# Antibody Fv design against a putative transcriptional regulator from Herbiconiux

Target sequence: MGGLPVCDVEVVYSVLGIDPARPELLRTLLALGPTTVEAAARAAGLSDGAALQRDVDELVAAGLVHETADAGERLFTADATAIEAMFHSLWRHIDRFGI

Starting Fv, with heavy (HC) and light (LC) chains each numbered sequentially: VH: DVQLQQSGAELVRPGASVKLSCKASGYTSKYYFIHWVKQTPVHGLEWIGAISPLFDLTAYSQKFKGKATKTADKSSSTAYMELRSLTSEDSAVYYCTIVDLFTLAAEYWGQGTLVTVSS VL: DIVMTQSPKSMSMSVGERVTLSCKASENILLILSWYQQKPEQSPKLLIYGASIRFTGVPDRFTGSGSATDFTLTLSSVQAEDLADYYCGQSFQFPVTFGAGTKLELK

Here is the predicted structure of the unmutated complex.
Amino acid sequence: MGGLPVCDVEVVYSVLGIDPARPELLRTLLALGPTTVEAAARAAGLSDGAALQRDVDELVAAGLVHETADAGERLFTADATAIEAMFHSLWRHIDRFGI
Amino acid sequence: DVQLQQSGAELVRPGASVKLSCKASGYTSKYYFIHWVKQTPVHGLEWIGAISPLFDLTAYSQKFKGKATKTADKSSSTAYMELRSLTSEDSAVYYCTIVDLFTLAAEYWGQGTLVTVSS
Amino acid sequence: DIVMTQSPKSMSMSVGERVTLSCKASENILLILSWYQQKPEQSPKLLIYGASIRFTGVPDRFTGSGSATDFTLTLSSVQAEDLADYYCGQSFQFPVTFGAGTKLELK
Repeated sequence: MGGLPVCDVEVVYSVLGIDPARPELLRTLLALGPTTVEAAARAAGLSDGAALQRDVDELVAAGLVHETADAGERLFTADATAIEAMFHSLWRHIDRFGI
Repeated sequence: DVQLQQSGAELVRPGASVKLSCKASGYTSKYYFIHWVKQTPVHGLEWIGAISPLFDLTAYSQKFKGKATKTADKSSSTAYMELRSLTSEDSAVYYCTIVDLFTLAAEYWGQGTLVTVSS
Repeated sequence: DIVMTQSPKSMSMSVGERVTLSCKASENILLILSWYQQKPEQSPKLLIYGASIRFTGVPDRFTGSGSATDFTLTLSSVQAEDLADYYCGQSFQFPVTFGAGTKLELK
């Protein structure tokens, strides 16, 4: 089980700023709740394939998405608490030069 | 569809204060900042500050500390900005924007509020 | 503060021409760079985020590129409706800062 993201700017930017599919995927999973990669891809307007599966795997490894099984299907759920912790960490990083 | 409706134009005297509003509708995510941006012909686009409704946090450009105060009312989806001790330098168009936390880009802009400070 | 420098200040173009606009950051901002279009009497509209990703509804003739400090916006074939002011802005750190803009005019 992945833990909450550490306050690590590199993790945040690798998730949000480098791969355009990942922000859309994460938003879609937050909206849909538990769903398959195929359903999330359709909802997000993303191509379902090896690249998208790698994106899902990295979000799971970062602790922002959790995988479960239901009746032989793989379901993925965004972890809203972990995502909020990541964004709180991001705010502190962006704001470190303010007063 | 997403809309940011800002309060109407203000014609005010030097030394007065004004409170601007920005009401969001159609935006369904809680993962955003509200930014305020000033626009003048001389200085272009200038960021005034941000408010995070999600975290109840604010940040201000150093230039606008003491000039601007921002608040938000989550129940009405409305952000406010008060400008105090107005001078002719404060005459500008003021925008509110929704900045998506996932992209850090100002995705939606209000129509702008013209503030004119005349002596 | 991170200074965003845009060039040229203005340019005159004919419909159908290829246009390249420059934006340079005074510090490394990774890919946290956005491009905005502002037509007369209108508020800015987001075109590009993440240096290269088109926002919803933006025509594919708009292409963003670059990273770190050097960024470009390219219009592959300018249309009459593309005549506007174009701004870059960084959200890598507060204060958020914008370039002074490039005005695109019809010849």

All structures and effects on binding described here come from computation, not experiment.

## 1. HC Tyr31

Changing HC tyrosine 31 to aspartate gives a far poorer predicted binder. In CDR-H1, the tyrosine rests against target Leu30, Glu84 and Phe87, whereas the variant has no reliable placement on the target. Aspartate probably covers too little of this partly hydrophobic patch and may repel Glu84.

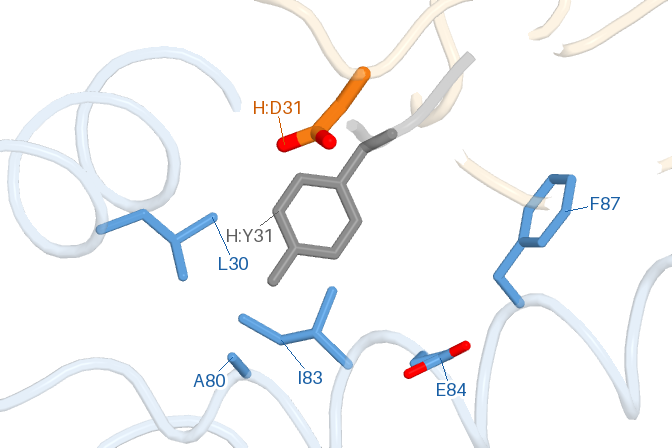
HC tyrosine 31 to aspartate near target Leu30, Glu84 and Phe87, with the old side chain gray, the new one orange and the target blue. Here and below, any dashes link polar atoms that lie close in one sampled model; the description keeps to bonds found in a majority of the models.

## 2. HC Leu104

With HC leucine 104 to isoleucine, predicted binding is about the same. Both isomers contact target Leu90 from CDR-H3, suggesting that this hydrophobic contact tolerates different branching. Leucine stays.

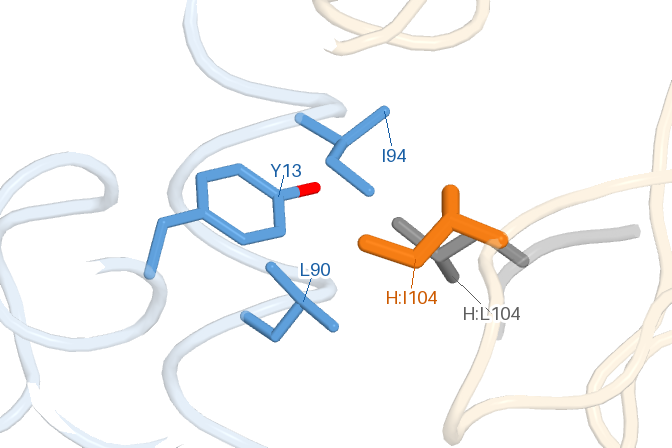
HC leucine 104 to isoleucine, with target Tyr13, Leu90 and Ile94.

## 3. HC Asp100 and LC Gln93

HC aspartate 100 to glutamine, together with LC glutamine 93 to isoleucine, makes a much poorer predicted binder. Asp100 in CDR-H3 forms a salt bridge with target Arg27, while Gln93 in CDR-L3 only grazes target Ile94. The variant cannot be placed with confidence. Losing the charge pair is the likelier cause, though neither substitution is tested alone.

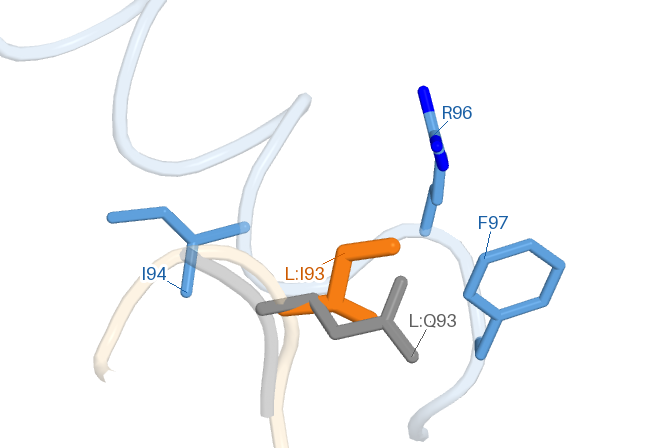
LC glutamine 93 to isoleucine, with target Ile94, Arg96 and Phe97.

## 4. HC Leu54 and LC Phe94

The candidate combining HC leucine 54 to asparagine and LC phenylalanine 94 to histidine is a comparable predicted binder. In CDR-H2, Asn54 gives up the leucine's contact with target Glu84. In CDR-L3, His94 keeps the packing against target Trp91, Ile94 and Asp95 and the backbone hydrogen bond to Ile94, and adds a hydrogen bond to Asp95.

Other contacts shift too: HC Phe33 gains target Phe87, for example, while HC Phe102 loses it. Gains and losses may cancel, and neither substitution is kept.

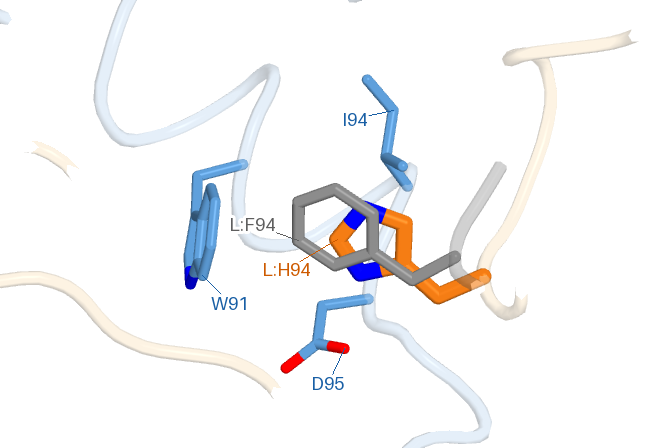
LC phenylalanine 94 to histidine, with target Trp91, Ile94 and Asp95.

## 5. HC Phe33 and LC Phe92

A better predicted binder results from HC phenylalanine 33 to glutamate with LC phenylalanine 92 to leucine. Glu33 in CDR-H1 still lies against target Trp91, as the ring did. In CDR-L3, Phe92 packs against target Tyr13, but the smaller leucine only brushes Tyr13 and Ile94. These contacts do not explain the gain, and neither substitution can be credited alone. Both enter the best design so far.

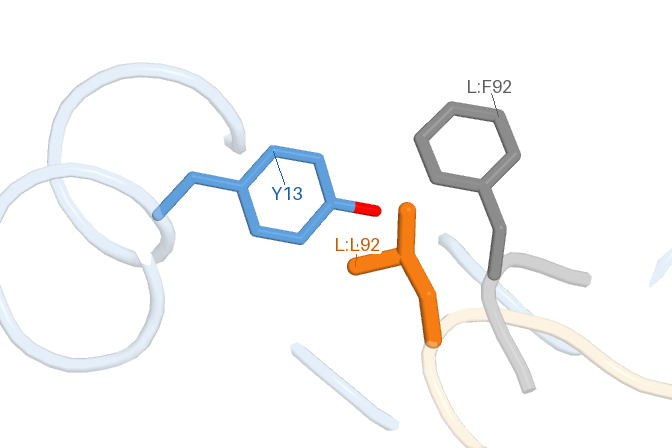
LC phenylalanine 92 to leucine, with target Tyr13.

## 6. HC Leu101 and LC Tyr49

Pairing HC leucine 101 to valine with LC tyrosine 49 to aspartate yields a far poorer predicted binder, with no dependable model of the complex. Leu101 in CDR-H3 contacts target Phe87, and framework Tyr49 hydrogen-bonds to target Glu24. Valine may fall short of the ring, and aspartate would put like charges close together. Either could be responsible.

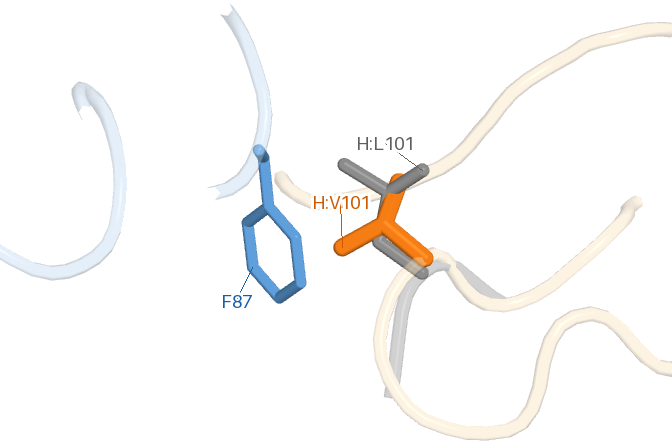
HC leucine 101 to valine, overlaid on the earlier design's pose, with target Phe87.

## 7. LC Leu30 and LC Ile53

LC leucine 30 to glycine plus LC isoleucine 53 to threonine is a much poorer predicted binder than the best design so far. Leu30 in CDR-L1 covers target Tyr13 and Gly17, and Ile53 in CDR-L2 meets target Pro20. The variant's position is uncertain. Both substitutions remove hydrophobic surface, and glycine may also loosen its loop.

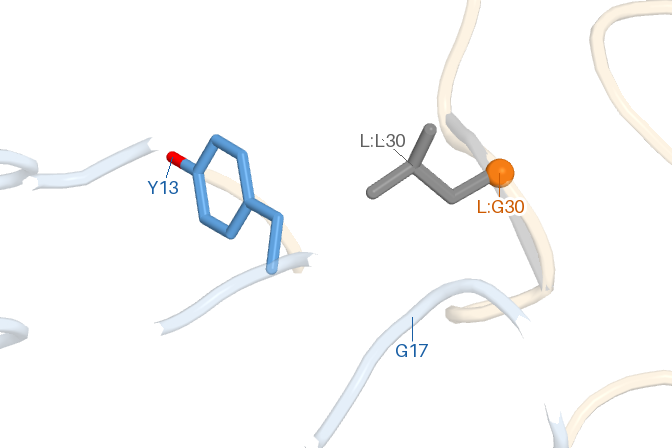
LC leucine 30 to glycine, overlaid on the earlier design's pose, with target Tyr13 and Gly17.

## 8. HC Phe102 and HC Thr103

Substituting HC phenylalanine 102 to lysine and HC threonine 103 to tyrosine produces a far poorer predicted binder. Phe102 in CDR-H3 sits among target Leu26, Arg27, Leu30, Ile83 and Phe87, while Thr103 only skims Arg27. No convincing bound arrangement emerges. Lysine plausibly suffers from carrying a positive charge into a largely nonpolar site beside an arginine, although the bulky tyrosine could contribute.

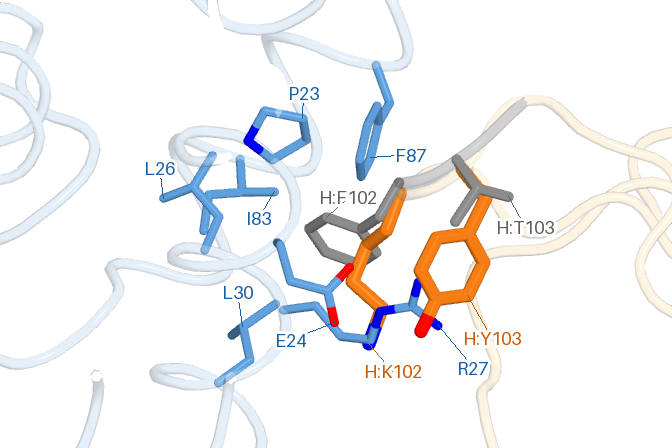
HC phenylalanine 102 to lysine and threonine 103 to tyrosine, overlaid on the earlier design's pose, with target Leu26, Arg27, Leu30 and Phe87.

## 9. LC Ile53

On its own, LC isoleucine 53 to threonine leaves predicted binding essentially unchanged. Threonine makes only a glancing contact with target Pro20, so the isoleucine's closer packing appears dispensable. This points to the loss of LC Leu30 as the main problem in candidate 7. Isoleucine is retained.

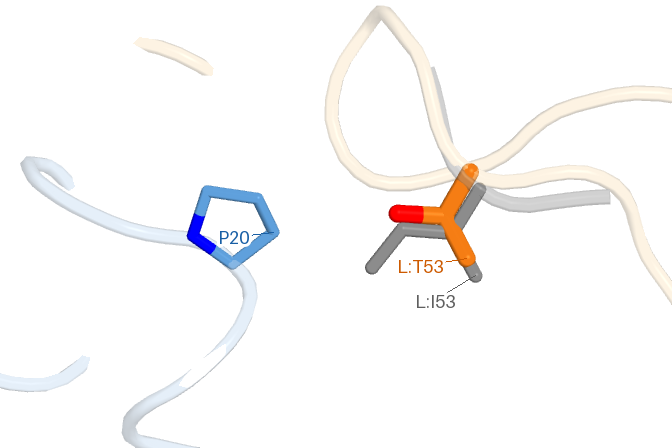
LC isoleucine 53 to threonine, with target Pro20.

## 10. HC Phe102

HC phenylalanine 102 to glycine makes the Fv a far poorer predicted binder. No side chain remains to fill the space among target Leu26, Arg27, Leu30, Ile83 and Phe87, and the complex is not confidently modelled. The ring likely anchors CDR-H3, though glycine's flexibility may add to the loss.

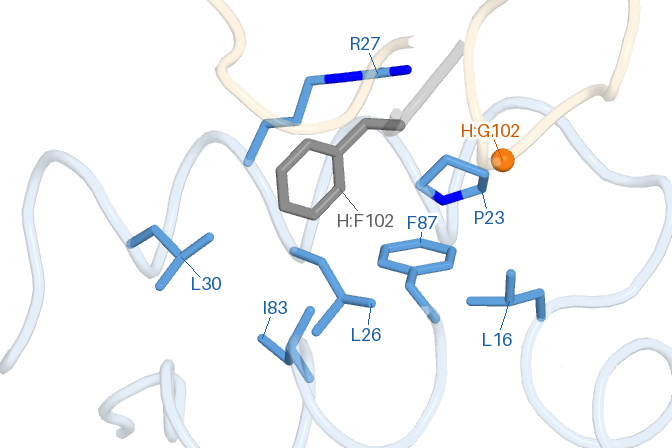
HC phenylalanine 102 to glycine, with target Leu26, Arg27, Leu30, Ile83 and Phe87.

## 11. HC Phe55 and LC Phe94

With HC phenylalanine 55 to serine and LC phenylalanine 94 to tryptophan, the candidate is a much poorer predicted binder and lacks a reliable placement. Phe55 in CDR-H2 spans target Glu84, Phe87 and His88, a surface that serine is probably too small to cover. Tryptophan might also crowd target Trp91, Ile94 and Asp95, where Phe94 sits. The two effects cannot be separated.

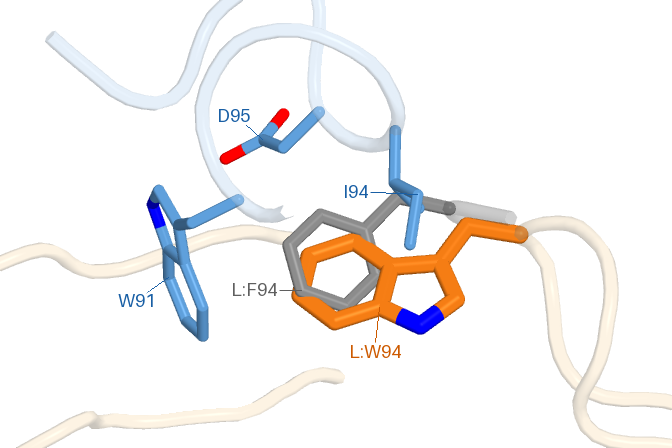
LC phenylalanine 94 to tryptophan, with target Trp91, Ile94 and Asp95.

## 12. HC Thr58

HC threonine 58 to isoleucine gives neither a better nor a poorer predicted binder. This CDR-H2 threonine grazes target Trp91 and Asp95, and isoleucine grazes only Trp91. The position seems too peripheral for added hydrophobicity to help, and threonine stays.

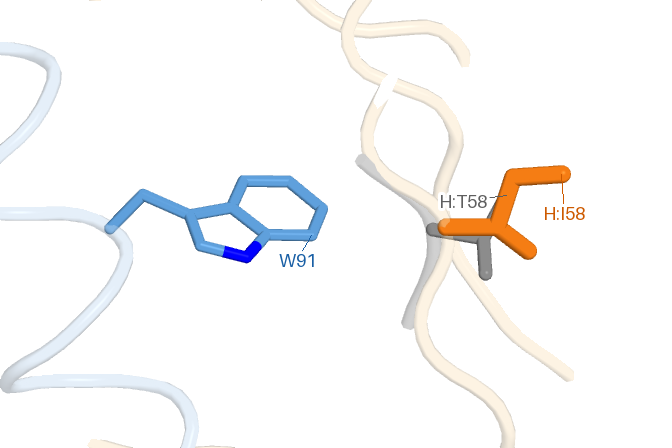
HC threonine 58 to isoleucine, with target Trp91.

## 13. LC Ile32

Changing LC isoleucine 32 to phenylalanine gives a better predicted binder. In the best design so far, this CDR-L1 isoleucine lies against target Gly17, whereas phenylalanine packs against target Tyr13. The larger ring plausibly supplies aromatic packing like that given up at LC position 92 in candidate 5. Phe32 is carried forward.

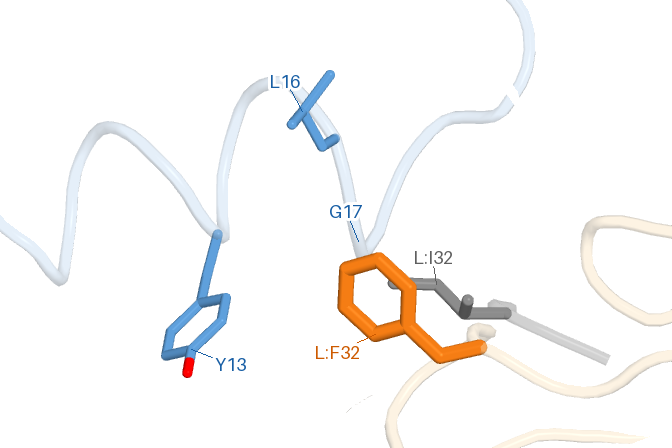
LC isoleucine 32 to phenylalanine, with target Tyr13, Leu16 and Gly17.

## 14. HC Phe102

A far poorer predicted binder comes from HC phenylalanine 102 to leucine. The ring now contacts target Pro23, Leu26, Arg27 and Phe87, and the leucine variant cannot be positioned reliably. Hydrophobicity alone seems insufficient here, so the ring's size or flat shape probably matters.

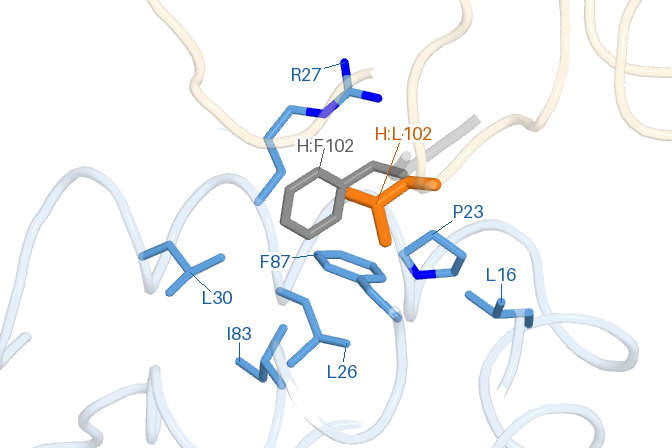
HC phenylalanine 102 to leucine, with target Pro23, Leu26, Arg27 and Phe87.

## 15. HC Thr58 and LC Ile53

Combining HC threonine 58 to isoleucine with LC isoleucine 53 to threonine gives a predicted binder on a par with the best design so far. As before, Ile58 only brushes target Trp91, and Thr53 loosens the contact with target Pro20. HC Phe102 gains target Ile83 and HC Glu107 forms a salt bridge with target Arg27, without evident net benefit. Neither substitution is kept.

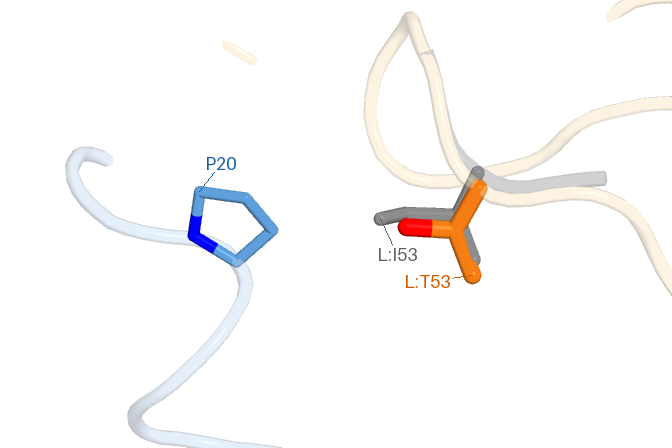
LC isoleucine 53 to threonine, with target Pro20.

## 16. HC Tyr31 and HC Phe55

HC tyrosine 31 to glutamate with HC phenylalanine 55 to isoleucine is a much poorer predicted binder. Tyr31 packs against target Leu30, Glu84 and Phe87 and hydrogen-bonds to Glu84, while Phe55 covers target Glu84, Phe87 and His88. The variant has no trustworthy bound model. An acid near Glu84 may be unfavorable, as in candidate 1, but losing the second ring could also matter.

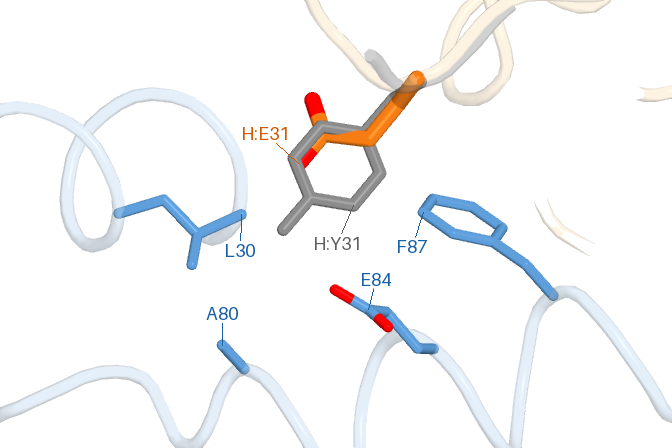
HC tyrosine 31 to glutamate, overlaid on the earlier design's pose, with target Leu30, Glu84 and Phe87.

## 17. HC Phe102 and LC Leu31

Together, HC phenylalanine 102 to leucine and LC leucine 31 to tyrosine make a poorer predicted binder. Leu102 reaches the same target residues as the ring: Pro23, Leu26, Arg27 and Phe87. In CDR-L1, Tyr31 trades the leucine's contact with target Ile18 for Gly17 and Pro20. HC Glu107 gains a salt bridge with target Arg27, and HC Phe55 loses target Glu84.

The drop is smaller than in candidate 14, so LC Tyr31 may partly compensate, while leucine probably still fills its site less well than phenylalanine. Neither substitution is adopted.

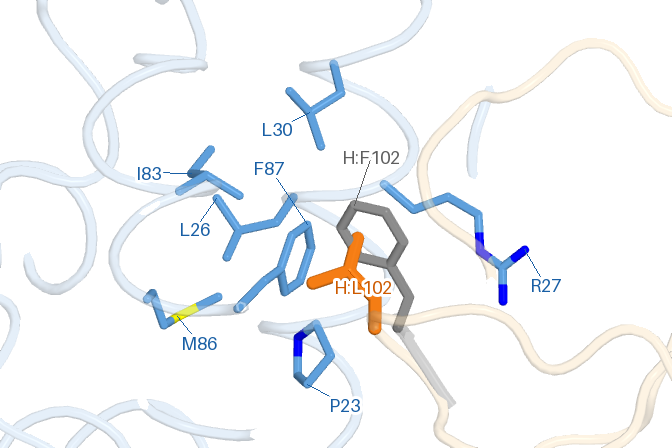
HC phenylalanine 102 to leucine, with target Pro23, Leu26, Arg27 and Phe87.

## Final design

The best design overall is candidate 13, carrying HC phenylalanine 33 to glutamate, LC phenylalanine 92 to leucine and LC isoleucine 32 to phenylalanine. It is a far better predicted binder than the starting Fv, and its interface is modelled with moderate confidence.

Final sequence: VH: DVQLQQSGAELVRPGASVKLSCKASGYTSKYYEIHWVKQTPVHGLEWIGAISPLFDLTAYSQKFKGKATKTADKSSSTAYMELRSLTSEDSAVYYCTIVDLFTLAAEYWGQGTLVTVSS VL: DIVMTQSPKSMSMSVGERVTLSCKASENILLFLSWYQQKPEQSPKLLIYGASIRFTGVPDRFTGSGSATDFTLTLSSVQAEDLADYYCGQSLQFPVTFGAGTKLELK

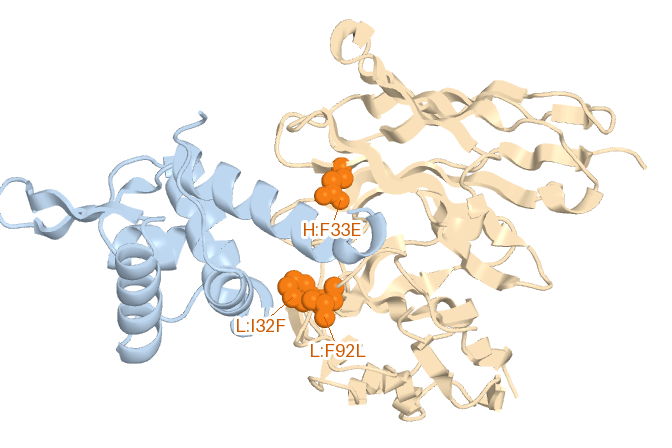
The final complex, with the target pale blue, the binder pale orange and side chains that differ from the start as orange spheres.

## What the predictions favor

The predictions favor aromatic side chains on the target's hydrophobic helical surfaces. The clearest cases are HC Phe102 among target Pro23, Leu26, Arg27 and Phe87, HC Tyr31 over target Leu30, Glu84 and Phe87, and LC Phe32 against target Tyr13. Paired substitutions give less direct support for keeping HC Phe55, HC Leu101, LC Leu30 and LC Tyr49.

The final model also pairs opposite charges, HC Asp100 with target Arg27 and HC Lys30 with target Glu84. Target Trp91 is surrounded by HC Glu33, several CDR-H2 residues and LC Phe94. HC Glu33 is favored in combination with LC Leu92, for reasons that remain unclear.

There is some latitude at HC positions 58 and 104 and LC position 53, and histidine at LC position 94 is tolerated alongside HC Asn54. The predictions argue against acids at HC position 31, smaller or charged replacements for HC Phe102, and glycine at LC position 30.